# Reading a nanobody interface on a Breznakia endonuclease

The target is an endonuclease from an unclassified Breznakia, or possibly one domain of it. Its site is a patch of helices and loops where hydrophobic side chains lie among polar and charged ones.

Target sequence: MYYIYMIRCSDDSIYTGITNDIDKRMKEHYYKLKQAAKYTKTRDVVSLDALWTAENRSLASKLEYYLKKLSKQEKEVLIKDPLQLPCEEYEYQKDITLEKCLKKEA

Starting binder, a 116-residue nanobody: EVQLVESGGGLVQAGGSLGLSCSASGLNVSTYTNGWYRQAPGKQREFVARIDIFGVTSYADTVKGRFTISRDNAKNTVYLQMNSLKPEDTAVYYCSSLFLLSIEYWGQGTLVTVSS

Folding the sequences together gives this model.
């Protein structure tokens, strides 16, 4: 199972990525651990604005590629209503928040 | 401002072929679901073809096997190739672009007339 996420940074920018372990990945970005993306090492992570799951990495990469093509305004429209994605292969995860990811023990 | 502009309509004999184009400005066709609809005189607008954000196509039963929707992201253009045309295909053809399920844009339409 893979996660596709959009996180909001302190400069109001949106960073898109995929992971097989959302709790670990959010900690890496938030605490700026060695494995954090170059982009989030220089920006504070404010929130997890959208999260989906997909069966495998190939499906997750397809959605990631699509999301990275969106304008900032289009990303904001999707964040407002994430159920708009027209494909059943992706399941929206409304109950997983940045705070919950940071609180989880390994 | 978003604009969709159809072109390529005209008069064609039954059994012939015609290609329609929909040029977009103010949006990126690759992030929209793009569609073709048609309206014959005295009839309601009906679905013809659709290509989603992942490139999956869908067709009305009446056009399956004869019509092909495609998208050229570099030209920001959506196409409808119409083969084996019938007089029943005579209509004004409209292109549409739908962002997810909420924001939809329409072109002005292009007339296709198929003579017997």
């Amino acid at each position: 199972m893979y996660y596709i996420y959009m996180i909001r940074c302190s400069d109001d920018s949106i960073y898109t990525g995929i992971t097989n372990d959302i709790d670990k990945r959010m900690k890496e970005h938030y605490y700026k651990l060695k494995q954090a993306a170059k982009y989030t090492k220089t920006r504070d992570v404010v929130s997890l604005d959208a999260l989906w799951t997909a069966e495998n990495r190939s499906l997750a990469s397809k959605l990631e590629y699509y999301l990275k093509k969106l304008s900032k305004q289009e990303k904001e429209v999707l964040i407002k209503d994430p159920l708009q994605l027209p494909c059943e292969e992706y399941e929206y995860q409304k109950d997983i928040t940045l705070e919950k990811c940071l609180k989880k023990e390994a | 401002e978003v604009q969709l502009v159809e072109s390529g309509g005209g008069l064609v004999q039954a059994g012939g072929s015609l290609g329609l184009s929909c040029s977009a400005s103010g949006l990126n066709v690759s992030t929209y679901t793009n569609g073709w609809y048609r309206q014959a005189p005295g009839k309601q607008r009906e679905f013809v073809a659709r290509i989603d954000i992942f490139g999956v196509t869908s067709y009305a039963d009446t056009v399956k096997g004869r019509f092909t929707i495609s998208r050229d992201n570099a030209k920001n253009t959506v196409y409808l190739q119409m083969n084996s045309l019938k007089p029943e295909d005579t209509a004004v053809y409209y292109c549409s672009s739908l962002f997810l399920l909420s924001i939809e844009y329409w072109g002005q339409g292009t007339l296709v007339t198929v003579s017997s």

All structures and effects described here are computed predictions, not measurements. Numbering runs sequentially along each chain and follows no antibody scheme. Residues named from 62 to 90 belong to the target, and all others to the binder.

At the start, Thr31 of CDR1 rests against the target's Tyr66, Lys69 and Leu70, and Tyr32 against Glu74. In CDR2, Ile53 meets Tyr66 and Pro86, while Phe54 meets Lys62, Cys87 and Tyr90. CDR3 residues 99 to 103 cover Leu70, Glu74, Val77, Leu78, Gln84 and Leu85. Each trial is built on and compared with the template, meaning the best design so far.

## Position 100 and the neighbouring loops

Before L100F goes on the order sheet, does it hurt binding? No, it is predicted to be essentially neutral, and the template stays. Leu100 lies against the target's Leu78, Gln84 and Leu85. Phenylalanine trades Leu78 for Tyr66, while Phe54, Leu101 and Ile103 lose packing against Cys87, Gln84 and Val77, respectively. The larger hydrophobic side chain seems to fit without net benefit.

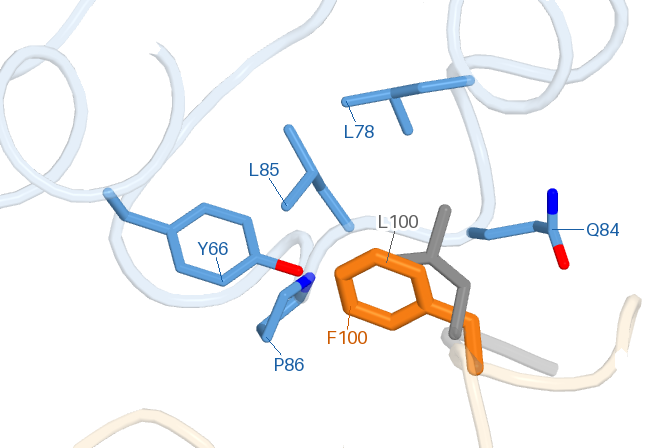
L100F, with the old side chain gray, the new one orange, and target residues Tyr66, Leu78, Gln84, Leu85 and Pro86 blue. Only one of the repeated predictions is pictured each time, with dashes for its possible hydrogen bonds; the text follows the consensus of the predictions, so the two can differ.

If the template acquires Y32I and L100F, which way does binding move? Sharply downward, the prediction says. Tyr32 touches the target's Glu74 in the template, but the variant cannot be placed reliably. Since L100F alone is neutral, suspicion falls on Y32I or the combination. A side chain that branches next to the backbone may distort CDR1 here.

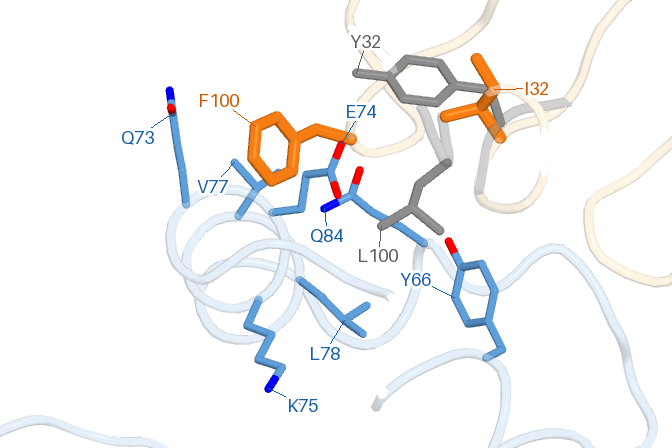
Y32I and L100F laid onto the template's pose, near target residues including Tyr66, Glu74, Leu78 and Gln84.

Do T31N and L100Q together favour or disfavour binding? They strongly disfavour predicted binding, leaving no dependable model of the complex. Amides replace the side chains beside the target's Leu70 and Leu78. Burying polar groups against such surfaces is plausibly costly, although neither substitution is tested alone.

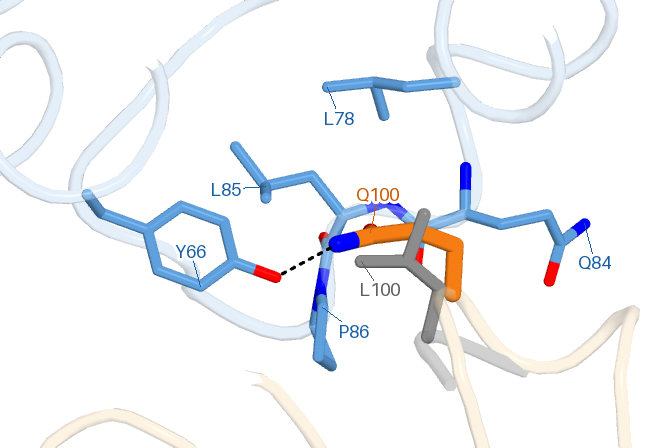
L100Q beside the target's Tyr66, Leu78, Gln84, Leu85 and Pro86.

Is the variant with F54L and L100I worth synthesizing for tighter binding? No, it is expected to bind worse, and its placement is uncertain. F54L removes the ring lying against the target's Lys62, Cys87 and Tyr90, while L100I moves a branch point beside Leu78. Both remain hydrophobic, which suggests that shape matters at one or both positions.

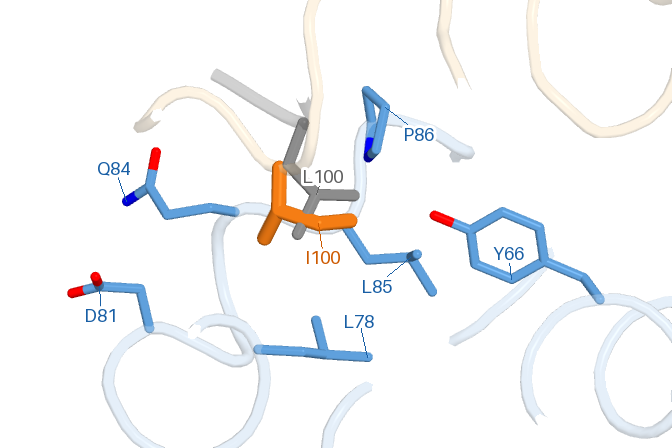
L100I among target residues including Tyr66, Leu78, Gln84 and Leu85.

## The edges near the target's Gln84 and Lys69

How does L101R affect the bound state? The modelled bound state is stabilised, and this variant becomes the template. Leu101 touches the target's Gln84 and hydrogen-bonds to it through the backbone, whereas Arg101 keeps only the packing. The contacts do not explain the gain, though arginine may suit a partly exposed, polar edge better than leucine.

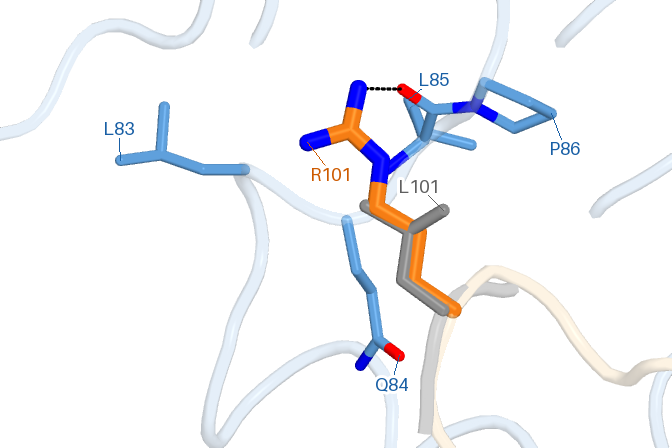
L101R beside the target's Leu83, Gln84, Leu85 and Pro86.

Does N28S do anything to binding at all? Not really: the prediction is neutral, and the substitution is not kept. Asn28 of CDR1 only grazes the target's Lys69, and serine makes no lasting contact. The binder's Ser30 also loses its hydrogen bond to Lys69, apparently at little cost.

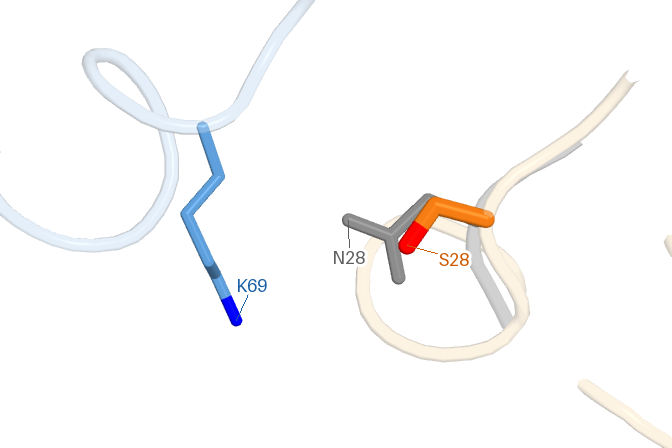
N28S near the target's Lys69.

## CDR2 and CDR3 over the hydrophobic patch

Would ordering F99M mean giving up some binding? Yes, predicted binding suffers badly. Phe99 lies across the target's Leu70, Glu74 and Val77, while the methionine variant has no trustworthy placement. Methionine is hydrophobic but flexible, so this surface probably needs the broad, rigid ring.

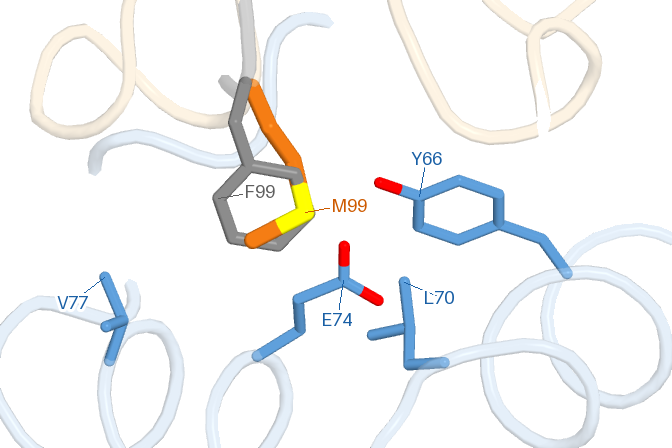
F99M beside the target's Tyr66, Leu70, Glu74 and Val77.

Suppose the template takes on I53L and S102F: where does binding go? Far downward in the prediction, with the new contacts unresolved. I53L reshapes the side chain against the target's Tyr66 and Pro86. S102F puts a bulky ring where a small serine hydrogen-bonds to Gln84. Either could be responsible.

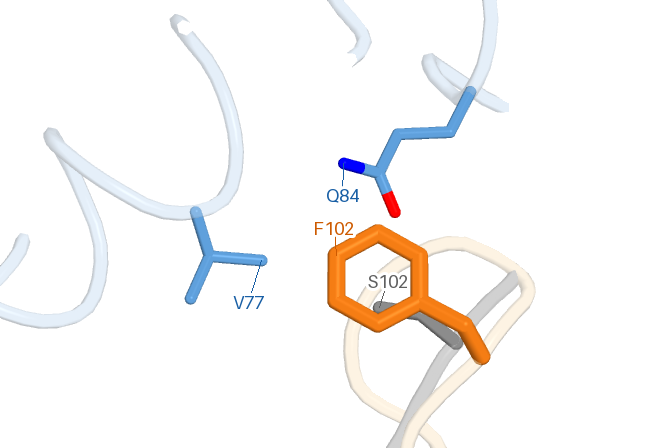
S102F laid onto the template's pose, beside the target's Val77 and Gln84.

Does L100E work for or against binding? It works heavily against predicted binding, and no reliable complex emerges. A carboxylate replaces the leucine beside the target's Leu78 and Leu85. The likely cost is stripping water from a charge that these hydrophobic neighbours cannot compensate.

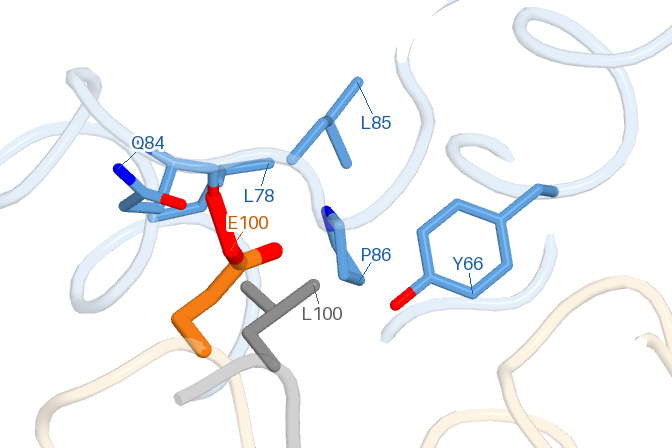
L100E with the target's Tyr66, Leu78, Gln84, Leu85 and Pro86.

Is I53K worth making if tighter binding is the goal? No, it is predicted to bind worse. Isoleucine offers a compact nonpolar surface to the rings of the target's Tyr66 and Pro86. A long, charged lysine probably matches them less well, though its contacts cannot be established.

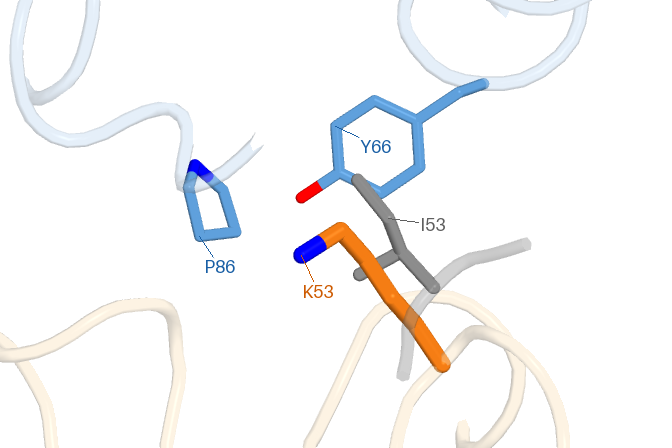
I53K beside the target's Tyr66 and Pro86.

What is the impact of L100R with S102K on the bound state? The computed bound state is greatly destabilised, and its geometry is uncertain. Positive charges replace both the leucine against the target's Leu78 and the serine bonded to Gln84. Together with L100E, this suggests that position 100 dislikes either charge, but S102K may share the blame.

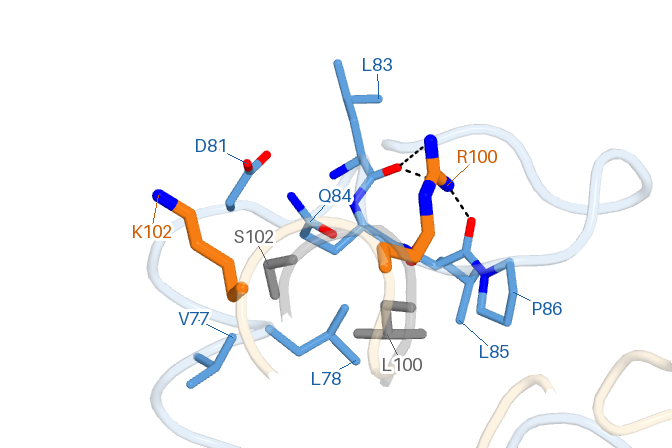
L100R and S102K near target residues including Val77, Leu78, Asp81 and Gln84.

## CDR1 and CDR3 along the target's helices

Does T31I make any difference to binding? Yes, it strengthens predicted binding and joins L101R in the template. Like threonine, Ile31 touches the target's Tyr66, Lys69 and Leu70 and makes a backbone hydrogen bond to Tyr66. It keeps threonine's branching without the hydroxyl, which plausibly suits these largely nonpolar surfaces. Elsewhere, Ile53 gains contact with Cys87, while Tyr32 loses a hydrogen bond to Glu74, Leu100 leaves Leu85, and Ile103 leaves Val77.

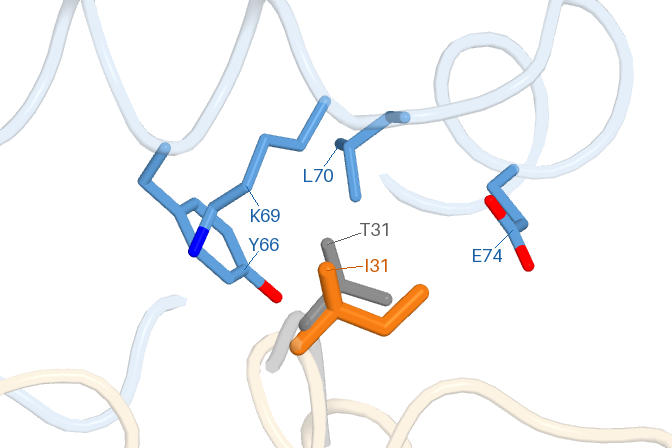
T31I beside the target's Tyr66, Lys69, Leu70 and Glu74.

Before S102R is ordered, should any harm to binding be expected? Yes, predicted binding suffers. Ser102 hydrogen-bonds to the target's Gln84, whereas arginine merely leans against it. Losing that bond is a reasonable explanation.

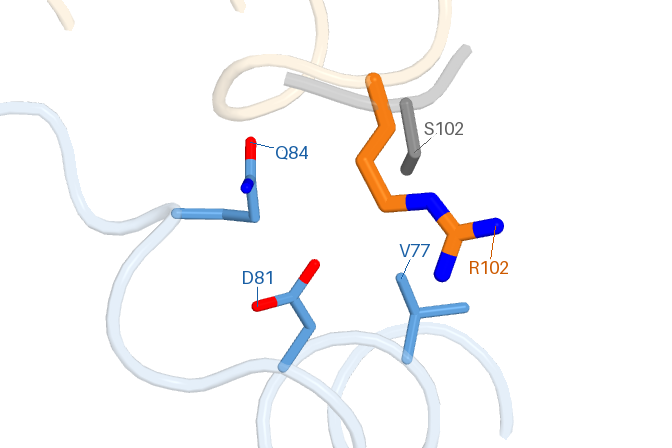
S102R near the target's Val77, Asp81 and Gln84.

With T33I and F99V added to the template, which direction does binding take? Downward, according to the model, and the binder shifts on the target. Ile33 settles against the target's Pro86, which threonine only brushes. Val99 gives up the ring's contacts with Leu70, Glu74 and Val77 and makes a backbone hydrogen bond to Tyr66.

In the shift, Ile31 leaves Tyr66 for Tyr65, Tyr32 meets Tyr66, and Ser30 loses its bond to Lys69. The binder's Asp52 also approaches the like-charged Glu89 of the target. The missing ring is a plausible cause, given F99M, but the substitutions are not separated.

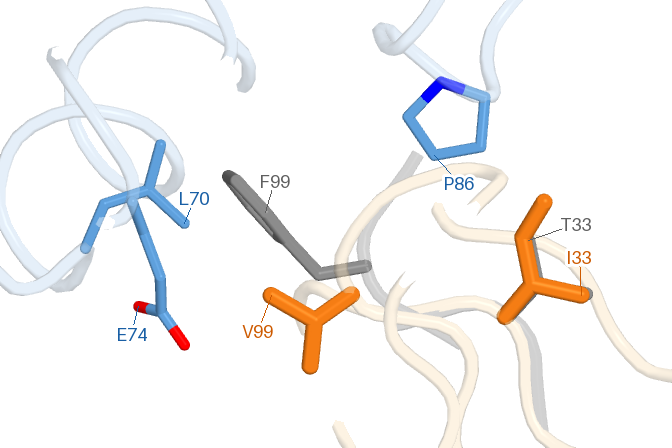
T33I and F99V, with the old binder laid onto the new pose, near the target's Leu70, Glu74 and Pro86.

Do F99H and L100Y favour or disfavour binding? They disfavour predicted binding by a wide margin, with no credible placement. Both bring polar groups to the patch around the target's Val77 and Leu78. Aromatic character alone appears insufficient, though each substitution's share is unknown.

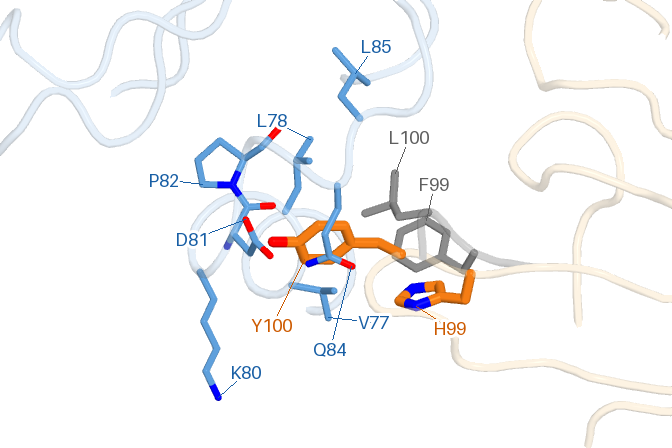
F99H and L100Y laid onto the template's pose, near target residues including Val77, Leu78, Gln84 and Leu85.

## The periphery of the binding loops

Does the variant with Y32N and S58N merit synthesis for tighter binding? Yes, it is predicted to bind better, and both substitutions enter the template. Neither position 32 in CDR1 nor position 58 in CDR2 holds a steady target contact, before or after.

Elsewhere, Leu100 gains the target's Tyr66, Arg101 forms a backbone-to-backbone hydrogen bond with Gln84, and Ser30 now bonds to Lys69 through the backbone, while Phe99 loses Leu70. The benefit may come indirectly from how the loops settle, and neither substitution can claim it alone.

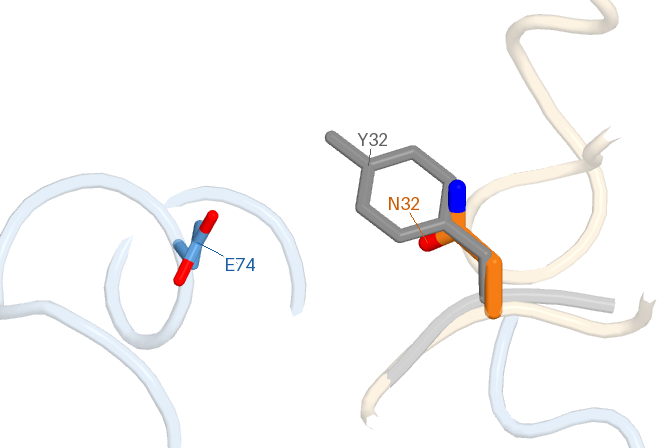
Y32N near the target's Glu74.

How would you characterise the effect of L98R on the bound state? The modelled bound state is stabilised, and L98R is carried forward. Neither leucine nor arginine at this CDR3 position engages the target consistently. However, Arg101 and Ser102 gain backbone hydrogen bonds to the target's Gln84, while Phe54 loses contact with Leu63. Arg98 may help by adjusting the loop's conformation.

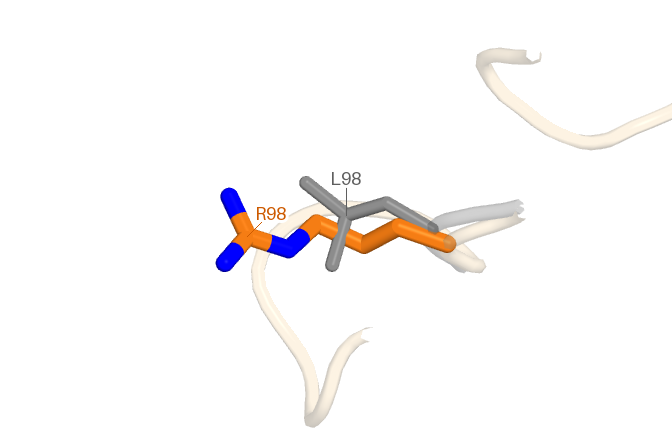
L98R, with no target residue close enough to be drawn.

On this template, does S102R do anything to binding? Not really: it is predicted to be neutral, so serine stays. Arg102 retains the backbone hydrogen bond to the target's Gln84 and adds contact with Val77, while Phe54 regains Leu63. A backbone bond can survive a change of side chain, which may explain why the substitution is tolerated here but costly on the earlier template.

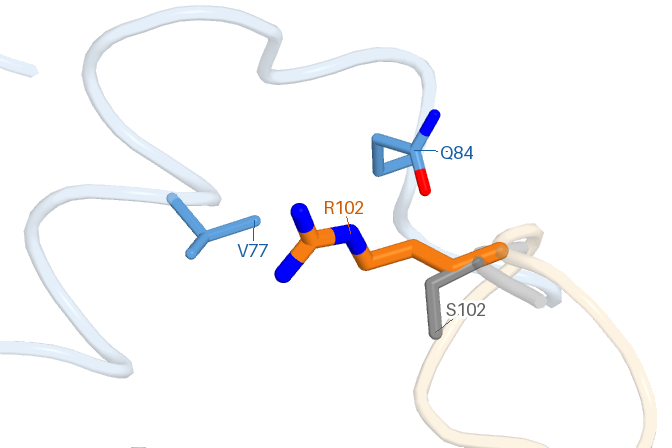
S102R beside the target's Val77 and Gln84.

## The interface as a whole

The best design carries T31I, Y32N, S58N, L98R and L101R. It is predicted to bind far better than the start, with a confidently modelled interface.

Final sequence: EVQLVESGGGLVQAGGSLGLSCSASGLNVSINTNGWYRQAPGKQREFVARIDIFGVTNYADTVKGRFTISRDNAKNTVYLQMNSLKPEDTAVYYCSSRFLRSIEYWGQGTLVTVSS

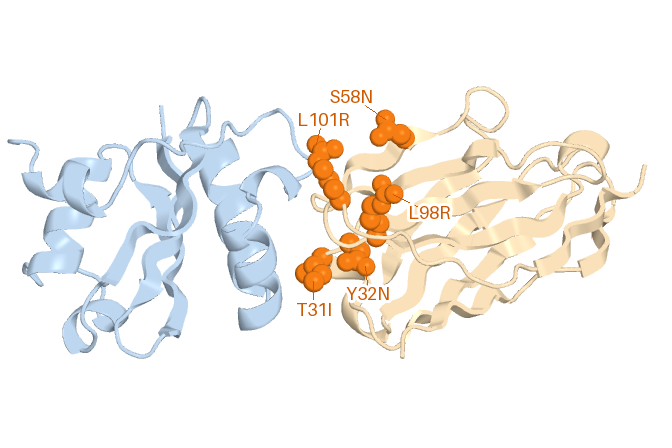
The final complex, with the target pale blue, the binder pale orange, and the side chains that differ from the start as orange spheres.

The predictions favour a hydrophobic centre with closely matched shapes. Ile31 covers the target's Tyr66, Lys69, Leu70 and Glu74, and Phe99 lays a nonpolar ring across Leu70, Glu74 and Val77. Leu100 meets Tyr66, Leu78 and Gln84, with phenylalanine a tolerated alternative on the starting design. In CDR2, the branched Ile53 sits against Tyr66 and Cys87, and the aromatic Phe54 against Lys62, Cys87 and Tyr90.

Around that centre, they favour backbone hydrogen bonds from Ser30 to Lys69, from Ile31 to Tyr66, and from Arg101 and Ser102 to Gln84. Arginine suits position 101, where it also bonds to the backbone of the target's Leu83, and position 98, away from direct contact. Asparagines at 32 and 58 are favoured as a pair.

The predictions argue against putting charge at binder positions 53 or 100, replacing the ring of Phe99, or changing position 102 in a way that costs its hydrogen bond to the target's Gln84.